# Reading binder changes against a putative pre-16S rRNA nuclease

The target, a putative pre-16S rRNA nuclease from Actinomycetota: MRALGLDLGTKRIGLATSDISGLIATPHSTLNRSSSVRRDHESIARIVESEEVEIVVVGLPIRMNGELGPAAEAANREAAKLGTVLRVPVIMFDERMTTVAADRALKEANISASRRREFVDRVAAAVMLQTWLDRGCPR

The starting minibinder: NPPTEEELIKAAKKIAEKEAKKGDEEAIEILKVVKEYPGVLEEAEKKLKKLLKNIKDPEDALIVAYVVLQSVAMQKKNQ

This is the structural model for those sequences.
Amino acid sequence: MRALGLDLGTKRIGLATSDISGLIATPHSTLNRSSSVRRDHESIARIVESEEVEIVVVGLPIRMNGELGPAAEAANREAAKLGTVLRVPVIMFDERMTTVAADRALKEANISASRRREFVDRVAAAVMLQTWLDRGCPR
Amino acid sequence: NPPTEEELIKAAKKIAEKEAKKGDEEAIEILKVVKEYPGVLEEAEKKLKKLLKNIKDPEDALIVAYVVLQSVAMQKKNQ
């Protein structure tokens, strides 16, 4: 099953894809947010079609206190809206992680800032998607 | 010779140790979980092995290793 993992950030969307067998997640690309959510979703739809994606898995933002915050509510609304544009299922997957701490730690390791920012976003999507695959692709 | 998954996870842990000494709260939490749950490093190595199949750049591999270690630690904390 070819899946697309999404990390819906405020500035960037990280994308990862699974292989055709649905066993291995790989970082795919990073989409910089435009001024138009519609355009961003059209870009995702083109990737869904070109990669022959069968399901889209959206990561739920980290909740520090265990409650759904405004970011999680925004992700749910955006995923629902995306679901009206796509012809494949869009589901949420609860994976708590933050890319802010990873970016800081990797900066101290002298990894290039430009490569680091975009790559970390798509890696976060890939780690989320790999976890979903390892758990048997729950819906 | 490219680094192994074990070497990459150890390097990621060292990065977390350095950041924890500076007071980074997320790094402190990662290390607390690693100490409390001995299998976290091995679980991180297994997940890293899958994710590295299509990643050749050593810097990219270290980025993946750190994000994996963080993800696995946070999953254990929430179980």

The site is mostly helical. Target A101, A102, A105, L106, F119, V123 and V127 offer nonpolar surface, bordered by charged residues such as E95, R104, E108 and D134. The binder's fourth helix supplies many of the contacts.

Every structure and binding outcome here is computed, with no experimental measurement behind it. Each trial changes binder residues and is compared with the working design, the best so far.

## Trial 1

What does D57H do in the loop before helix 4?

Prediction: Binding is weaker. D57 forms a salt bridge with target R115, which histidine only grazes. Losing the charge pair may explain the drop, and the starting design stays.

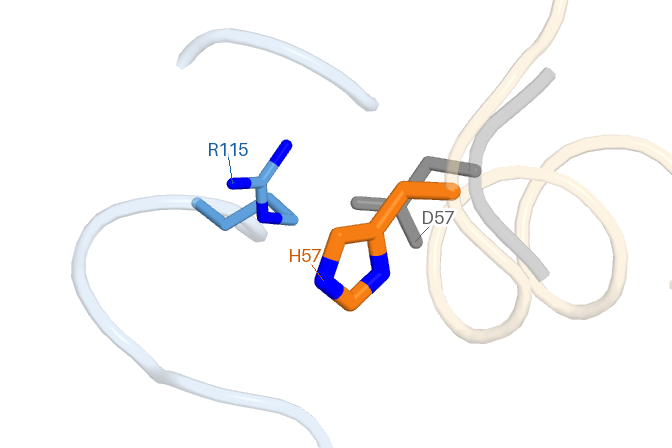
D57H near target R115, with the old side chain gray, the new one orange and target residues blue. Only one of the repeated predictions is pictured each time, with dashes for its possible hydrogen bonds; the discussion ignores those that don't recur across predictions.

## Trial 2

How does Q75K fare in helix 4?

Prediction: The calculation strongly disfavors it and finds no reliable pose. Q75 hydrogen-bonds to target E95 and T131. Lysine cannot accept hydrogen bonds and would bring positive charge near target R135, either of which could hurt.

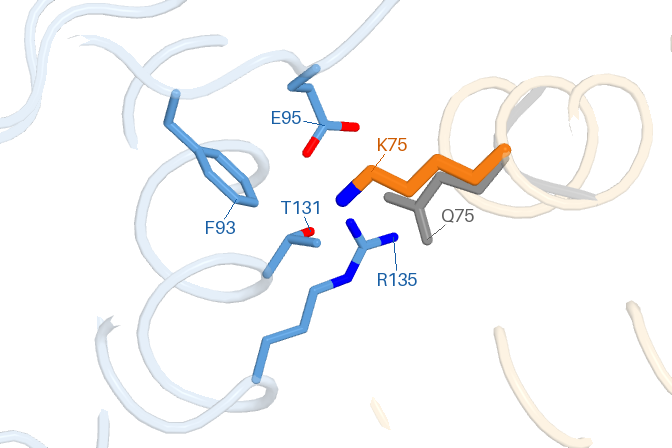
Q75K laid onto the earlier pose, with target F93, E95, T131 and R135.

## Trial 3

What follows from K35E in helix 2?

Prediction: Affinity is higher, and K35E enters the working design. Neither side chain touches the target steadily, so the charge reversal presumably acts indirectly. Elsewhere, binder E29 and K77 gain contacts with target M64, while binder Q70 loosens from target T98.

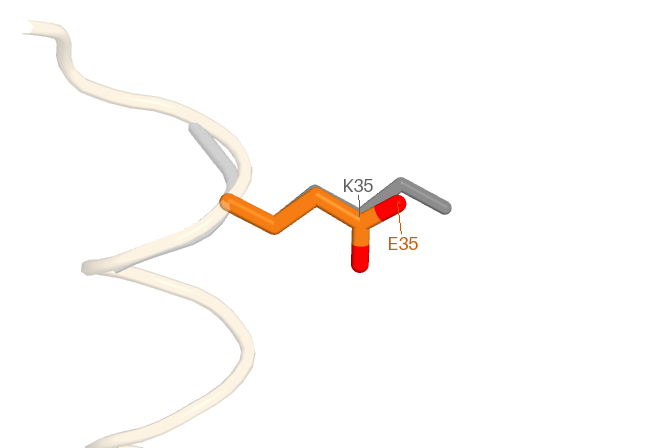
K35E, with no target residue close enough to draw.

## Trial 4

How does helix 4 take Q70E?

Prediction: The calculation disfavors it. Glutamine brushes target T98, while glutamate lightly touches target M64, T98, A101 and A102. A charge with no partner may be costly in these surroundings.

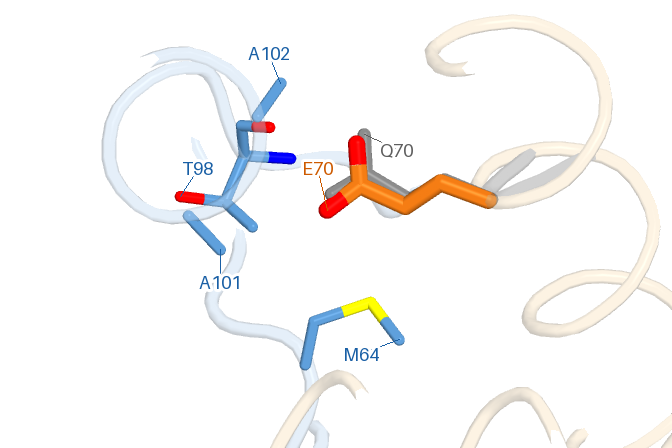
Q70E beside target M64, T98, A101 and A102.

## Trial 5

What does D57H do with K35E present?

Prediction: Binding is much weaker. Here D57 has no steady target contact, and histidine just skims target R115. With no salt bridge to lose, the contacts do not explain the drop.

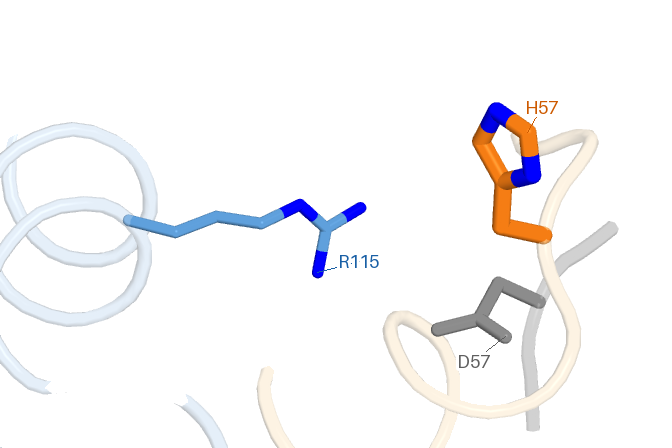
D57H beside target R115.

## Trial 6

What happens with L62A in helix 4?

Prediction: Affinity is far lower, with no dependable pose. L62 only brushes target L106 and I111, so its bulk may matter for supporting the binder's own fold.

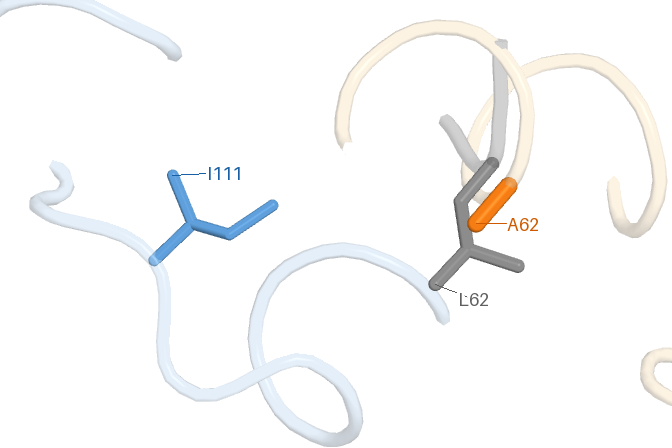
L62A near target I111.

## Trial 7

How does L62F compare with the working design?

Prediction: Binding is weaker, although phenylalanine rests against target L106 and A109, where leucine only grazed L106 and I111. Both a smaller and a larger side chain lose, suggesting that leucine's size and shape suit this space. L62 stays.

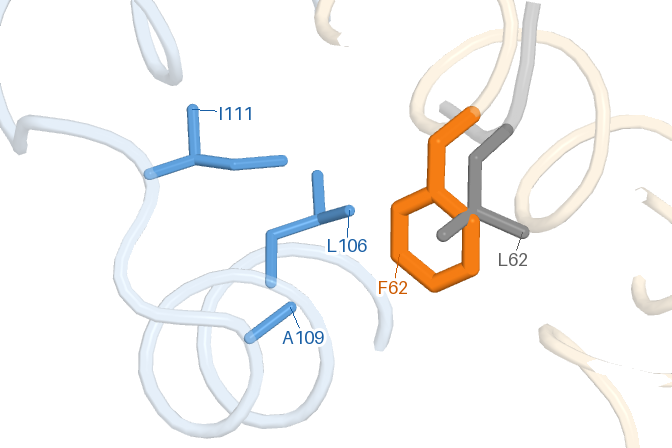
L62F with target L106, A109 and I111.

## Trial 8

What does N78H do near the end of helix 4?

Prediction: Affinity is essentially unchanged. Asparagine barely reaches target R96. Histidine lies against it and hydrogen-bonds to both R96 and the target M64 backbone, but binder E29 loses its contact with M64. These effects may cancel, and N78 stays.

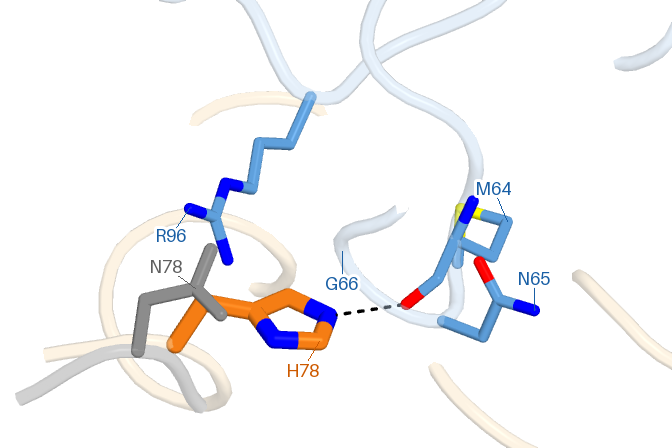
N78H with target M64, N65, G66 and R96.

## Trial 9

How does K18L+K53F fare, in helices 1 and 3?

Prediction: The pair is heavily disfavored by the calculation and yields no trustworthy pose. K18 lightly touches target E108, and K53 target I24. Replacing two positive charges with hydrophobic groups may upset the binder's surface, but neither change can be blamed individually.

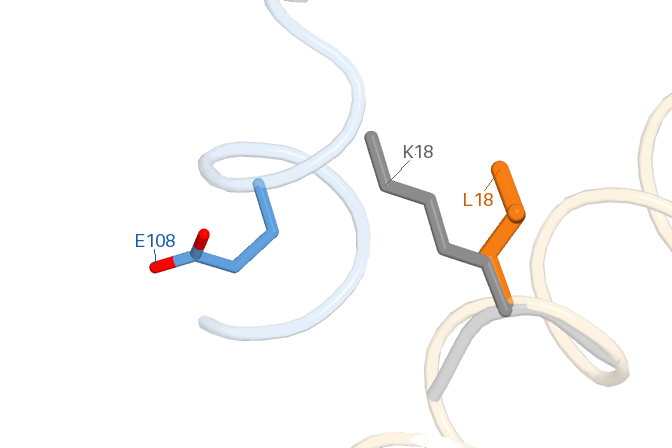
K18L laid onto the earlier pose, near target E108.

## Trial 10

What follows from K47A in helix 3?

Prediction: Binding is far weaker, and the pose is uncertain. K47 hydrogen-bonds to target T131, close to the acidic D134. Alanine has neither the reach nor the charge for this polar patch, which plausibly explains the loss.

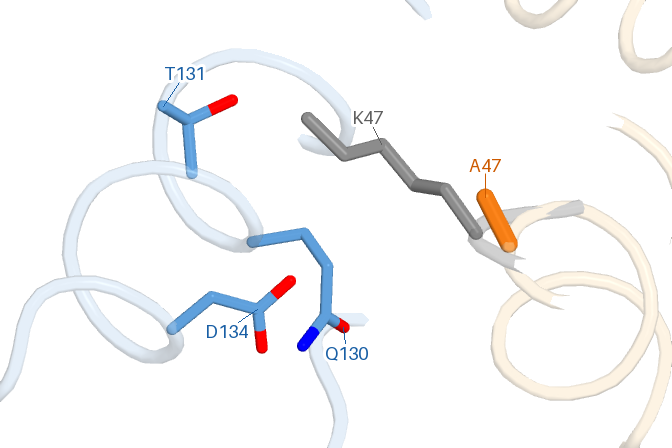
K47A with target Q130, T131 and D134.

## Trial 11

What does D24F do in the loop after helix 1?

Prediction: Affinity falls sharply, and no convincing pose emerges. D24 forms a salt bridge with target R104. Phenylalanine removes that pairing and adds bulk to a loop, and either could be responsible.

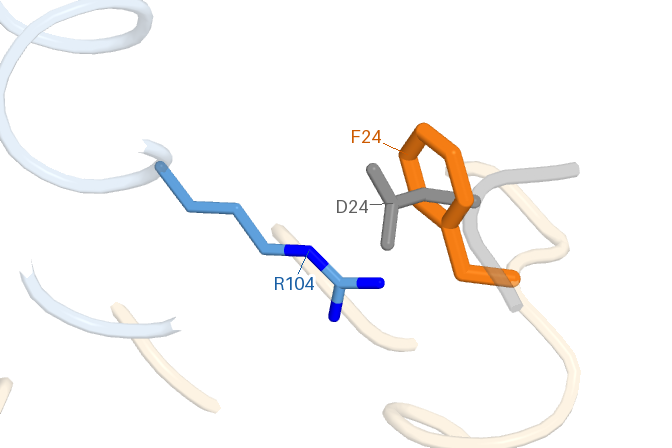
D24F beside target R104.

## Trial 12

How does helix 2 take E26V?

Prediction: The calculation favors it, and E26V joins the working design. Glutamate lies against target M64, T98 and A101. Valine keeps the M64 and A101 contacts, and probably suits these nonpolar neighbors better than a charge does.

Elsewhere, binder K47 gains a salt bridge with target D134, and binder Q75 a hydrogen bond to target R135. Binder N54 and I55 let go of target T26 and P27.

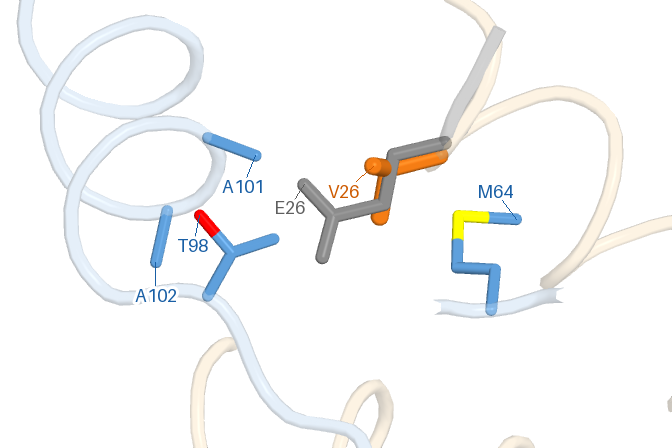
E26V with target M64, T98, A101 and A102.

## Trial 13

What happens with E19V+V68T, in helices 1 and 4?

Prediction: Binding is stronger, and both changes are carried forward. V19 keeps E19's packing against target A105 and E108 without placing a negative charge beside E108. T68, like V68, only grazes target V127. Binder Q70 also settles against target A102, while binder L62 loses its packing on target I111.

Relief of charge repulsion is a plausible reason, but neither change is tested alone.

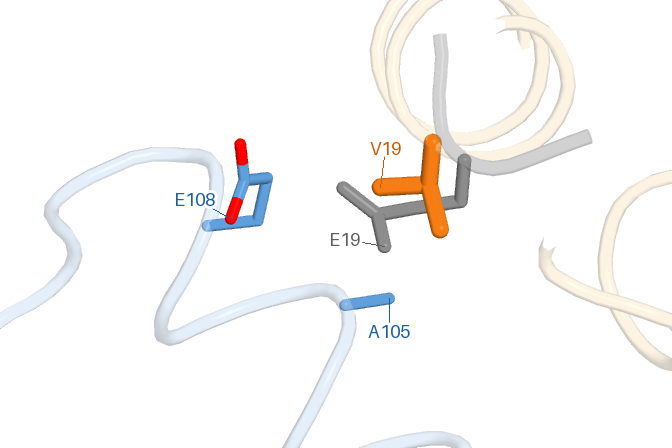
E19V with target A105 and E108.

## Trial 14

What does D57H do in this working design?

Prediction: Affinity stays about level, and D57 is retained. Neither residue contacts the target steadily. Binder I15 gains contact with target I111, while binder E59 releases target I111 and S112. The cost of D57H evidently depends on the surrounding sequence.

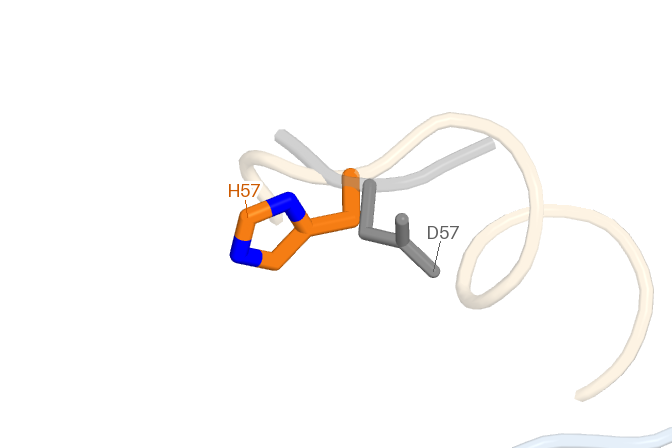
D57H, with no target residue within drawing range.

## Trial 15

How does the combination D57H+Q70E fare?

Prediction: Binding is much weaker, and the binder adopts a different pose. H57 now rests on target R122, where D57 had no steady partner. Q70 hydrogen-bonds to the target T98 backbone and touches A102, whereas E70 ends up against the like-charged target D134. That repulsion could be a result of the move rather than its cause.

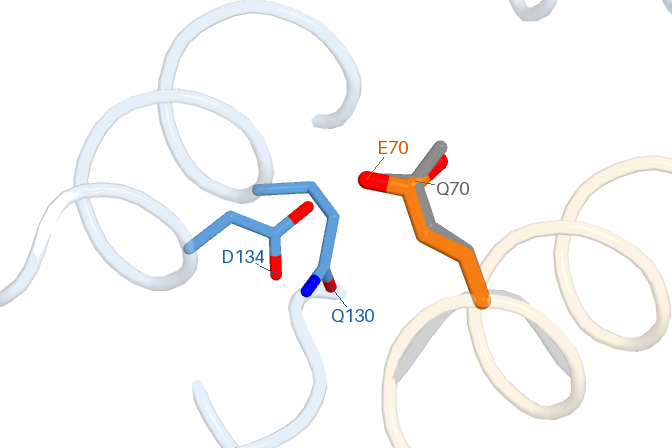
Q70E near target Q130 and D134, with the old binder laid onto the new pose.

## Trial 16

What does Q70E do alone in the working design?

Prediction: The calculation shows no real preference, so Q70 stays. Glutamate keeps the hydrogen bond to the target T98 backbone and packs against target M97 instead of A102. That bond, absent in trial 4, may offset the cost of the charge. Each change from trial 15 is thus tolerated alone here, although the pair is not.

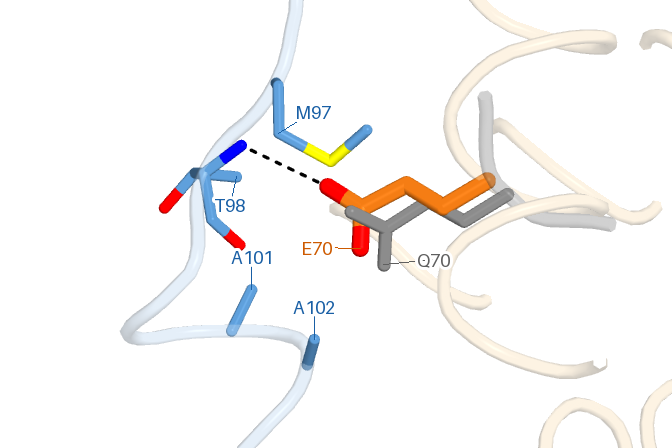
Q70E with target M97, T98, A101 and A102.

## Trial 17

What follows from E59D in helix 4?

Prediction: Binding is about the same, and E59 stays. Glutamate touches target I111 and hydrogen-bonds to the S112 backbone, while the shorter aspartate makes no lasting contact. Those interactions appear to contribute little.

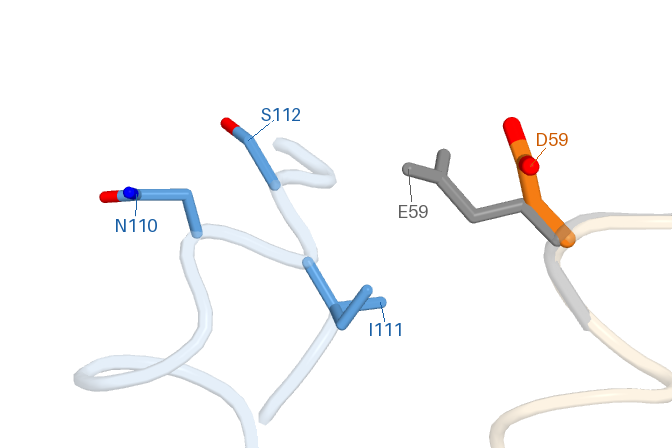
E59D near target N110, I111 and S112.

## The resulting design

The best design comes from trial 13 and carries E19V+E26V+K35E+V68T. Its predicted binding is far stronger than the starting design's, and its interface is modelled with confidence.

Its sequence: NPPTEEELIKAAKKIAEKVAKKGDEVAIEILKVVEEYPGVLEEAEKKLKKLLKNIKDPEDALIVAYVTLQSVAMQKKNQ

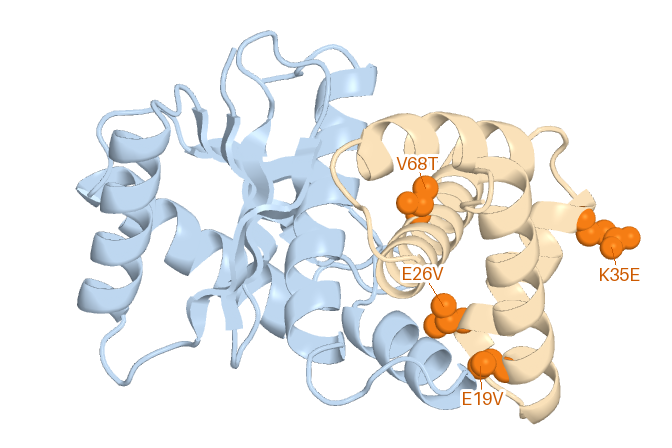
The final complex, with the target pale blue, the binder pale orange and side chains that differ from the start as orange spheres.

## What this target wants

The modelled interface has a hydrophobic center. Binder L51, I63, V64, Y66 and V67 cover target A102, L106, F119, V123 and V127, although these binder positions are never varied. The predictions favor leucine at nearby position 62 and a small nonpolar residue at 26, facing target M64 and A101. They also favor V19 beside target A105 and E108, tested only together with T68, and E35 away from the interface.

Around that center, the predictions favor matched polar partners: binder D24 for target R104, K47 for target T131 and D134, and Q75 for the patch around target E95, T131 and R135. Binder K22 and K50 add untested salt bridges to target E108 and D134.

The calculations argue against hydrophobic replacements for binder D24 or K47, lysine at 75, alanine or phenylalanine at 62, and the pairs K18L+K53F and D57H+Q70E. Extra contacts alone, as at positions 62 and 78, do not ensure higher predicted affinity.